Our target is a pyridoxamine 5'-phosphate oxidase putative domain-containing protein from Clostridium tyrobutyricum: MSEILNDAIKYVEKAKNALLFIMKKNSKTKKTNINAFLVNETNIYFIVNKYNTDICKIKDYSKAGLYFENDLQSCDIFKNITVIGELSEILLGKEFYNILKIMINRHDIVRRYIKNGLLEEYSIYKLKPEFIRLTDYIETLEEIKKII

And our starting design is a 66-residue minibinder: SPLDFLVDELDKLQEEGKLKRKNVLIAANRIIAKNDLTPREQASARQIGLAFLDYIQFMFDQLGQD

Predicted structure:
Amino acid sequence: MSEILNDAIKYVEKAKNALLFIMKKNSKTKKTNINAFLVNETNIYFIVNKYNTDICKIKDYSKAGLYFENDLQSCDIFKNITVIGELSEILLGKEFYNILKIMINRHDIVRRYIKNGLLEEYSIYKLKPEFIRLTDYIETLEEIKKII
Amino acid sequence: SPLDFLVDELDKLQEEGKLKRKNVLIAANRIIAKNDLTPREQASARQIGLAFLDYIQFMFDQLGQD
């Protein structure tokens, strides 16, 4: 269990992009690319522009999925990770600013937001994992499921 | 985009009660055949389809608890 979670964390930290799945009641599943995220204390945090995202009103959802691929798989090894869990918005406060500080250090686009005074245009979301699947090779698909 | 078309096909499968591994992979292969995708992009399309299946199955399992 903890070994699978550690493996997932390692590969999420290497990914440059994630694909977010989110479904409204009685509507099509929406998807969008997420390019600023990090893992902290087993939760995945990501930042979204309130005004320029395909997923308006993300706060209307309680569960979401994130899909990650490793960027550089040069040898027939293909690894990907699906994380599904509880989605919540991080309100302004201690957690928000702690996560933002880490985001600034990791992502140039977040540094640009702060430098330009645009912080209020963005929201930070937290995904608490409830399901993780690590797929570890193309030709013999092996699934490692962790249900928390 | 090819990903948008894939998700639309998968949403249809869900609405029809046909969202399962076999049909997900058929949908992904249809999108691959209609587009000039590299082998890596082809693998990604299939895996993204399976990730969608995971997400929808998870969502139904949560609803079934009620």
């Amino acid at each position: 269990m903890s070994e699978i979670l550690n493996d997932a964390i390692k590969y999420v930290e290497k990914a440059k992009n994630a694909l977010l799945f989110i479904m409204k009641k009685n509507s099509k599943t929406k998807k969008t690319n997420i390019n600023a995220f990090l893992v902290n204390e087993t939760n995945i945090y990501f930042i979204v522009n309130k005004y320029n995202t395909d997923i308006c009103k993300i706060k209307d959802y309680s569960k979401a999925g994130l899909y990650f691929e490793n960027d550089l798989q040069s040898c027939d090894i293909f690894k990907n990770i699906t994380v599904i869990g509880e989605l919540s918005e991080i309100l302004l406060g201690k957690e928000f600013y702690n996560i933002l500080k880490i985001m600034i250090n990791r992502h140039d686009i977040v540094r640009r937001y702060i430098k330009n005074g645009l912080l209020e245009e963005y929201s930070i979301y937290k995904l608490k994992p409830e399901f993780i699947r690590l797929t570890d090779y193309i030709e013999t698909l092996e699934e490692i499921k962790k249900i928390i | 985009s090819p990903l948008d078309f894939l998700v639309d096909e998968l949403d249809k499968l869900q609405e029809e009660g046909k969202l399962k591994r076999k049909n997900v992979l058929i949908a992904a292969n249809r999108i691959i055949a209609k587009n000039d995708l590299t082998p890596r992009e082809q693998a990604s399309a299939r895996q993204i389809g399976l990730a969608f299946l995971d997400y929808i199955q998870f969502m139904f399992d949560q609803l079934g608890q009620d």

The site is a surface of beta strands edged by loops. The binder lays helix 3 across it, with I48, A51, Y55 and F58 facing a largely nonpolar strip that includes target L19, F21, Y67 and I84. On either side, binder R40 pairs with target E69 and binder D54 with target R133, while helix 1 meets target T29 and K31. Every structure and outcome here comes from computational prediction, with no assay behind it.

All substitutions are in the binder, and we judge each variant against the incumbent, the best design so far.

We begin with L50A+F52G+D54N, which is predicted to bind far more weakly. In the incumbent, L50 grazes target R133, F52 rests on target T29, and D54 forms the salt bridge to R133. Asparagine gives up that charge, and glycine both removes a ring and tends to loosen a helix. Either could matter, but the variant has no reliable pose to inspect.

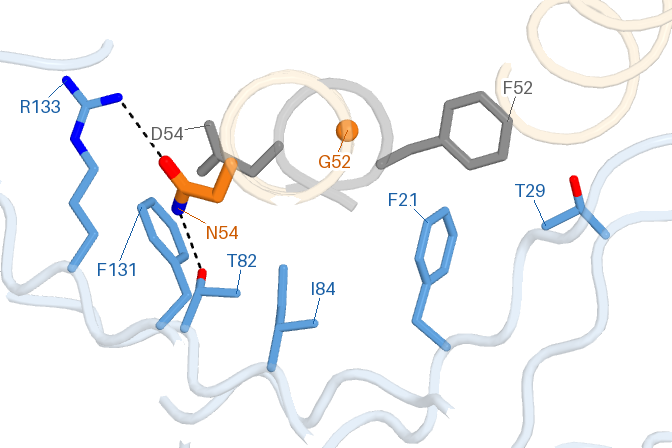
D54N and F52G near target T29, F131 and R133, with old side chains gray, new ones orange and target residues blue. These views use one predicted model apiece and draw its polar contacts as dashes; some don't hold up in repeat predictions, and the text doesn't count them.

V7E+S44K+F52V underperforms badly in silico, and its placement is uncertain. V7 ordinarily lies against target T29 and K31, while S44 hydrogen bonds to target E69. You might expect the new charges to complement K31 and E69, but long, charged side chains may fit poorly where short ones sit. We cannot separate those effects from shrinking F52.

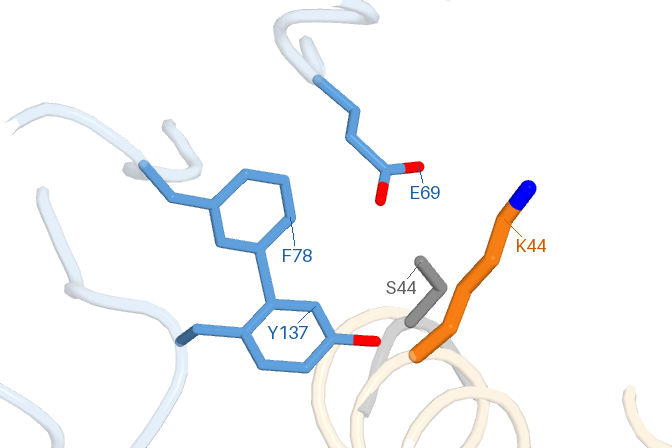
S44K beside target E69, F78 and Y137.

I48L+A51R is predicted to destabilize the complex severely. In the incumbent, I48 touches target L19 and Y67, and the methyl group of A51 nestles among target F21, Y67 and T82. No convincing arrangement emerges for the variant. Arginine probably needs more room and more water than this spot offers, although leucine's different branching may contribute.

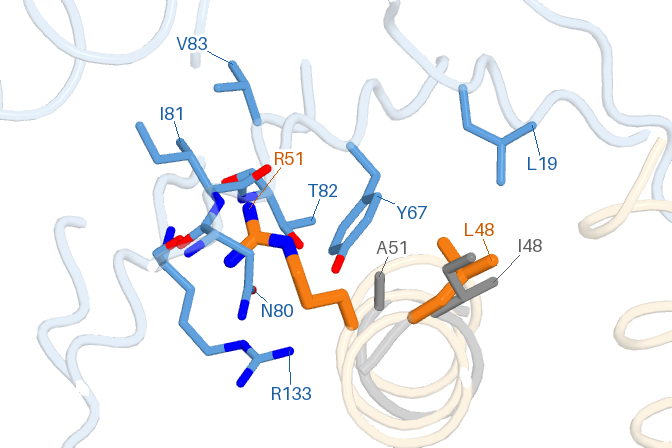
A51R and I48L, overlaid on the incumbent's pose, with target L19, Y67, N80 and T82.

With I48T+L50V, predicted binding is much weaker, and the binder cannot be positioned with confidence. Threonine keeps isoleucine's branching but would offer target L19 and Y67 less nonpolar surface, plus a hydroxyl. L50 has only a glancing contact with target R133, so any cost of valine may come from its lower preference for helices.

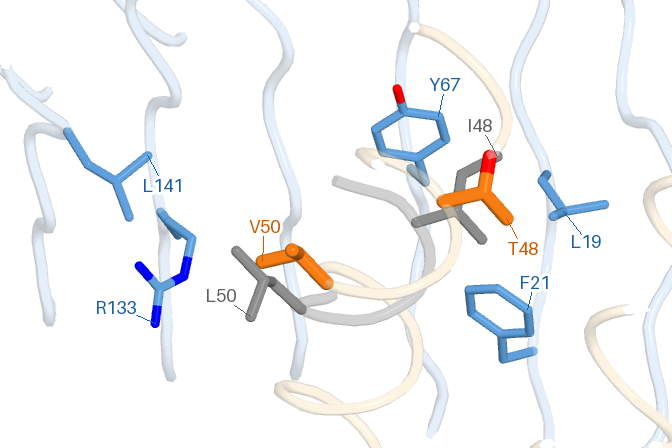
I48T and L50V with target L19, F21, Y67 and R133.

L3A+F52N is predicted to be highly damaging. L3 normally covers target L19 and K31, and F52 leans on target T29. Alanine is shorter and asparagine is polar, so both helices plausibly lose nonpolar packing along the same edge of the site. The new contacts are too uncertain to describe.

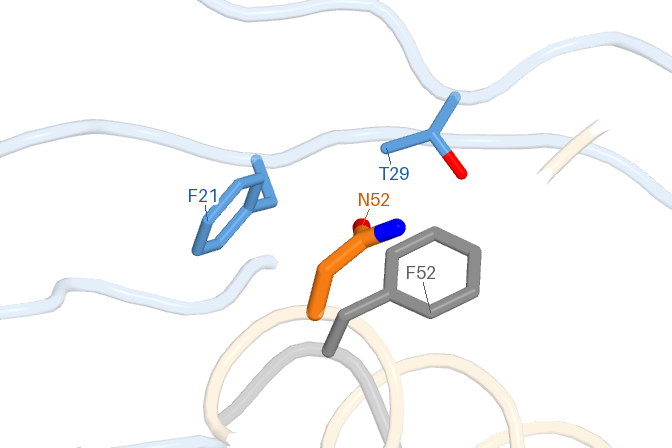
F52N next to target F21 and T29.

Next, D4S+R40A+Q47I underperforms by a wide margin in silico. The incumbent has salt bridges from D4 to target K31 and from R40 to target E69, along with hydrogen bonds from R40 to the backbone of target N70 and from Q47 to target N80. The substitutions remove the groups responsible. Their combined loss is a reasonable explanation, though there is no trustworthy pose to confirm it.

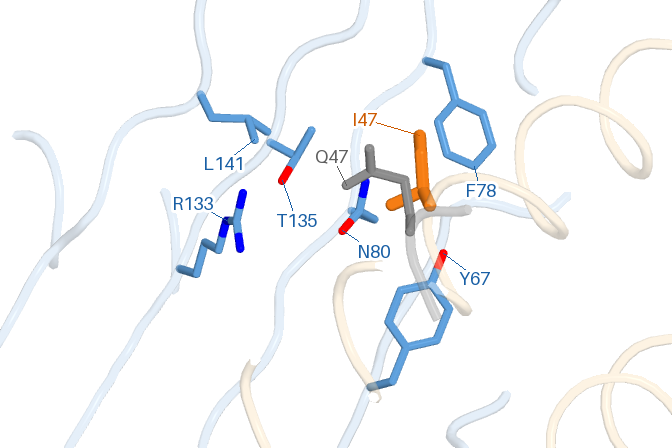
Q47I among target Y67, F78, N80 and T135.

L10A+Y55F is predicted to bind more weakly. Y55 sits among target F21, M23, A64, G65 and I84 and hydrogen bonds to the backbone at target M23 and K63. Phenylalanine loses those bonds but keeps the packing and adds target I22 and T29. Position 10 has no steady target contact before or after, yet binder V7 slips off target T29. So the cost could come from the missing hydroxyl or from a less well supported helix 1.

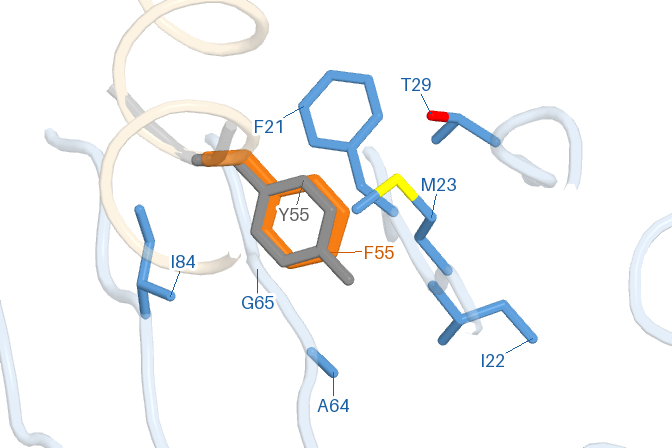
Y55F surrounded by target F21, I22, M23, T29, A64, G65 and I84.

For D11L+D54T+Y55Q, the prediction is a greatly destabilized complex, with no dependable binding geometry. Leucine cannot reproduce the hydrogen bonds from D11 to target T29, and threonine cannot replace the charge D54 presents to target R133. Glutamine, meanwhile, would put a flexible amide where an aromatic ring fills the space between target F21 and I84. All three are plausible liabilities.

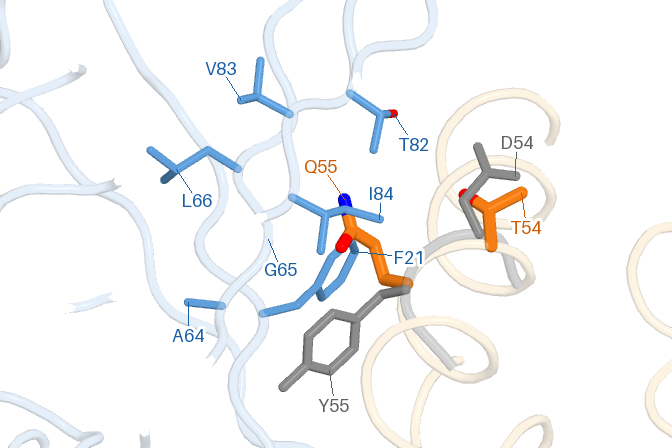
Y55Q and D54T, superimposed on the incumbent's pose, with target F21, G65, T82 and I84.

F52V+Y55F+F60Y is predicted to bind more tightly. Position 52 trades contact with target T29 for target F21. F55 again gives up the backbone hydrogen bonds while reaching target I22 and T29. And where F60 has no lasting contact, Y60 lies against target M23 and K25 and hydrogen bonds to the backbone of target N26. Binder Q47 also picks up target Y137.

We cannot credit any one substitution, but notice that F52V and Y55F have both appeared in losing combinations. Evidently neither rules out a favorable prediction. All three substitutions carry forward in the new incumbent.

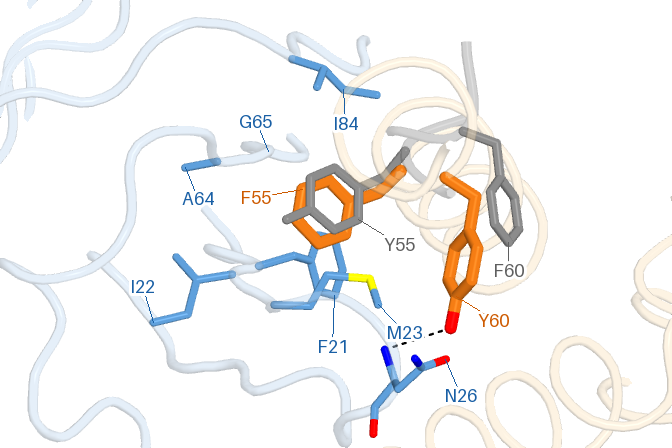
Y55F and F60Y with target F21, M23, N26 and I84.

On that background, R40M+I56G underperforms heavily in silico. R40, which in this incumbent lies along target L72 and F78, becomes a methionine that only brushes F78. Glycine keeps little of I56's contact with target M23 and may weaken the helix. Nearby, F55 loses target T29 and G65, Y60 loses target M23, and F55 and F58 gain target K63, suggesting that the packing around position 56 is disturbed.

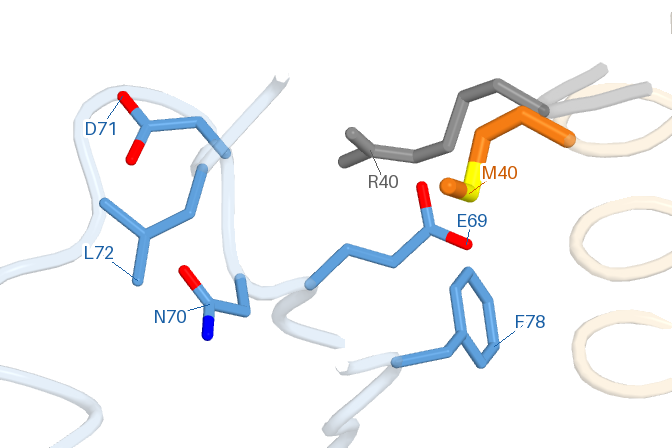
R40M near target E69, N70, L72 and F78.

I48V+I56M is predicted to be tolerated, with essentially no change. Valine still meets target L19 and Y67, while methionine only skims target M23 and T29. Valine is close to threonine in shape, which hints that polarity hurt the earlier I48T, although its companion substitution and background differ. The incumbent stays.

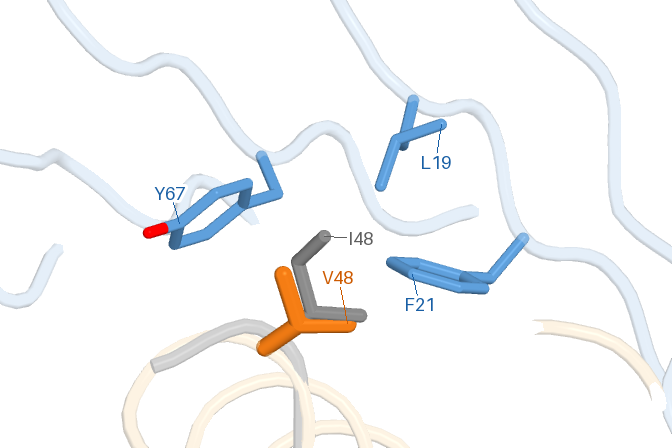
I48V facing target L19, F21 and Y67.

R40F+Q47V is predicted to destabilize the complex. F40 keeps target L72 but loses target F78, which binder A43 also leaves. V47 touches target Y67, N80 and Y137, yet cannot make glutamine's hydrogen bond to N80. My reading is that nonpolar contact here does not repay the lost bond and the thinner coverage of F78.

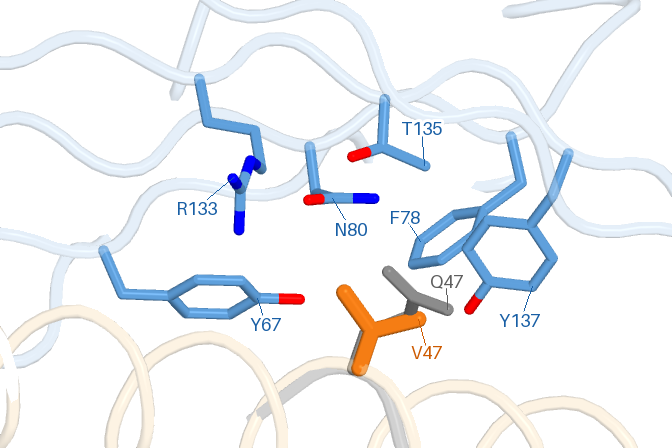
Q47V with target Y67, F78, N80 and Y137.

With D4Q+R21D+A51I, the design is predicted to bind far more weakly, and its position on the target is unresolved. Glutamine lacks the charge that D4 pairs with target K31, while binder R21 has no regular target contact to lose. A51 sits against target Y67 and T82, where isoleucine may simply be too large. That would agree with the earlier A51R, though neither variant isolates position 51.

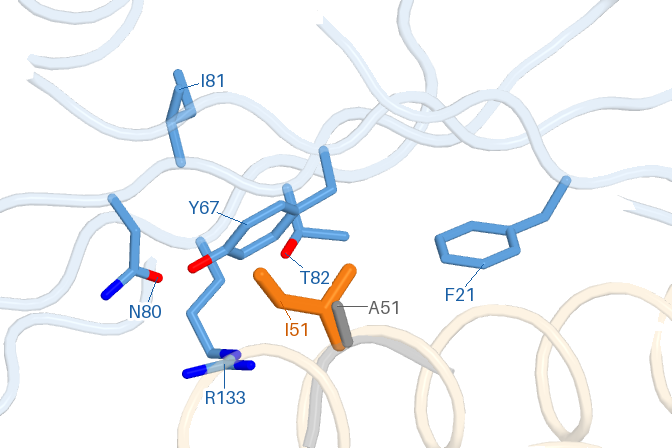
A51I, placed onto the incumbent's pose, with target F21, Y67, N80 and T82.

A43I+Q47S+Y60N performs about level with the incumbent in silico. I43 retains target F78 and Y137 and adds target E139. Serine, though shorter than glutamine, preserves the hydrogen bond to target N80 and makes another to target Y67. Against that, N60 loses the tyrosine's contacts, R40 leaves target L72, and I56 leaves target M23. Gains and losses may cancel, and nothing is carried forward.

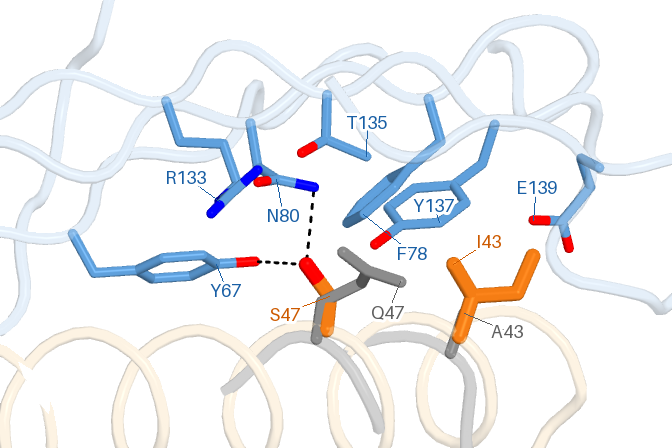
Q47S and A43I beside target Y67, F78, N80, Y137 and E139.

V7I+R40Y leaves predicted binding about the same. Isoleucine occupies valine's place on target T29 and K31. Tyrosine keeps arginine's contacts with target L72 and F78 and hydrogen bonds to the backbone of target N70, while F78 gains binder Q47 and loses binder A43. Position 40 can apparently do without a positive charge, perhaps because tyrosine also combines reach with a polar tip. We keep the incumbent.

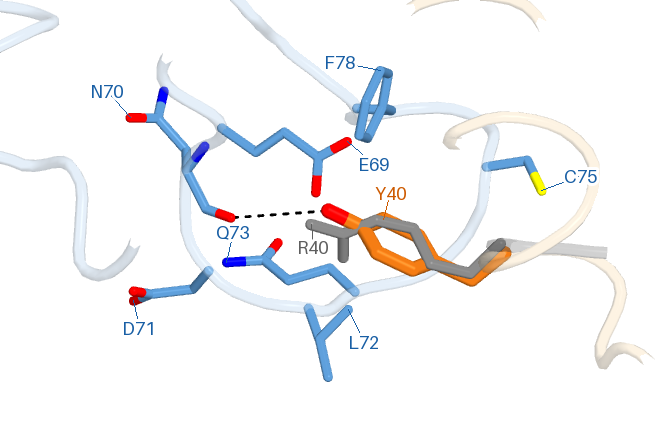
R40Y alongside target E69, N70, L72 and F78.

R40H+V52W+F58L is predicted to be severely damaging. H40 retains target F78 and hydrogen bonds to the backbone of target L72, and L58 keeps target I84 and F131 but loses target E130. Tryptophan extends beyond target F21 to T29 and K31, where helix 1 normally sits. The binder shifts, with L3 leaving target L19 and K31 and V7 leaving target T29. That looks like tryptophan crowding out helix 1, though the other substitutions may share the blame.

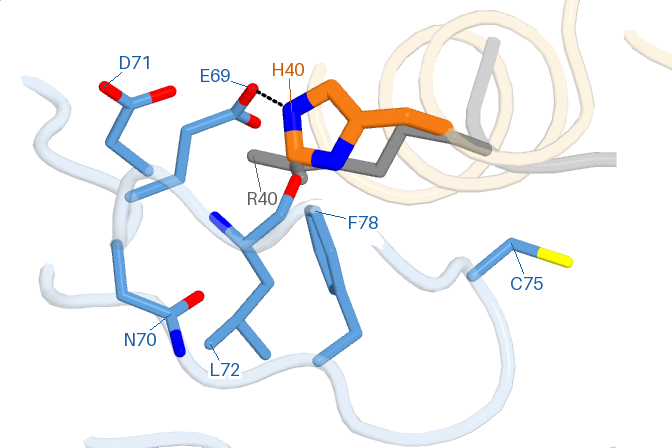
R40H near target E69, N70, L72 and F78.

D8W+L50N+F55S is predicted to bind much more weakly, and no clear docking arrangement remains. D8 and L50 make only marginal contacts, with target K28 and R133 respectively. F55, by contrast, is surrounded by target residues, including F21, M23 and I84. Serine would leave most of that space empty, making it the likeliest cause.

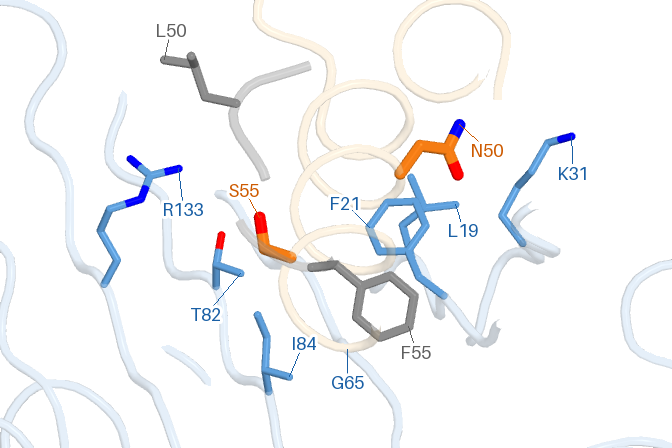
F55S and L50N, overlaid on the incumbent's pose, with target F21, G65, I84 and R133.

A45L+D61G outperforms the incumbent in silico and replaces it. Neither position makes a steady target contact, before or after. Elsewhere, F58 gains target K63 and binder L63 gains target F131, while A43 loses its packing on target F78 and Q47 its packing on target N80. Leucine might support the binder's own fold, and glycine might let the loop turn toward the target, but the contacts do not establish a cause.

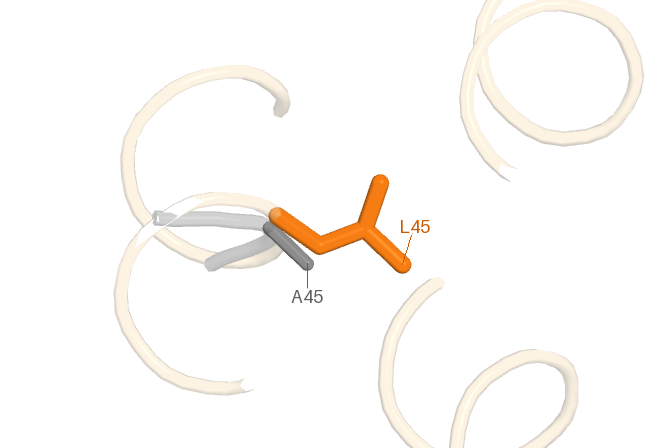
A45L on the binder, with no target residue close enough to draw.

The best design therefore carries A45L+F52V+Y55F+F60Y+D61G. It has a confidently modelled interface and is predicted to bind far more tightly than the start: SPLDFLVDELDKLQEEGKLKRKNVLIAANRIIAKNDLTPREQASLRQIGLAVLDFIQFMYGQLGQD

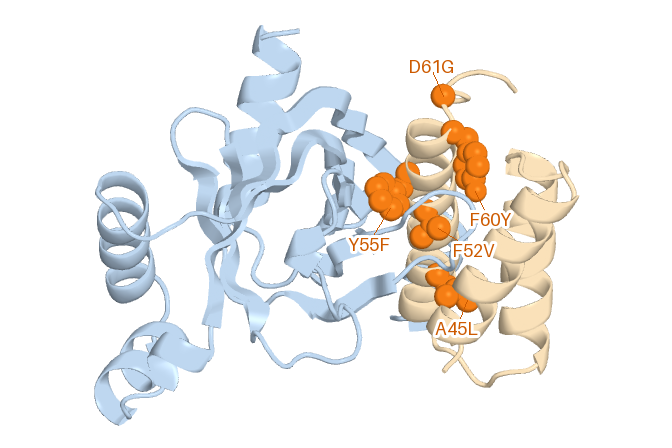
The whole final complex, with the target pale blue, the binder pale orange and side chains that differ from the start as orange spheres.

So what does this target want? The predictions favor a helix with a closely fitted nonpolar face: isoleucine or valine at 48 against target L19 and Y67, a small alanine at 51, and an aromatic ring at 55 between target F21, M23 and I84. The best design surrounds these with V52, I56 and F58. Its Y60 reaches the target loop at K25 and N26, though that contact appears replaceable.

Around this core, the predictions favor glutamine or serine at 47 to hydrogen bond with target N80, and arginine or tyrosine at 40 to lie along target F78. They support keeping S44 opposite target E69, D54 opposite target R133, and helix 1 seated by target T29 and K31 through L3, D4, V7 and D11. Since the substitutions come in combinations, these preferences are inferences. With that caution, the predictions argue against bulk at 51, tryptophan at 52, polar replacements for I48 or the ring at 55, and glycine within the binding helix.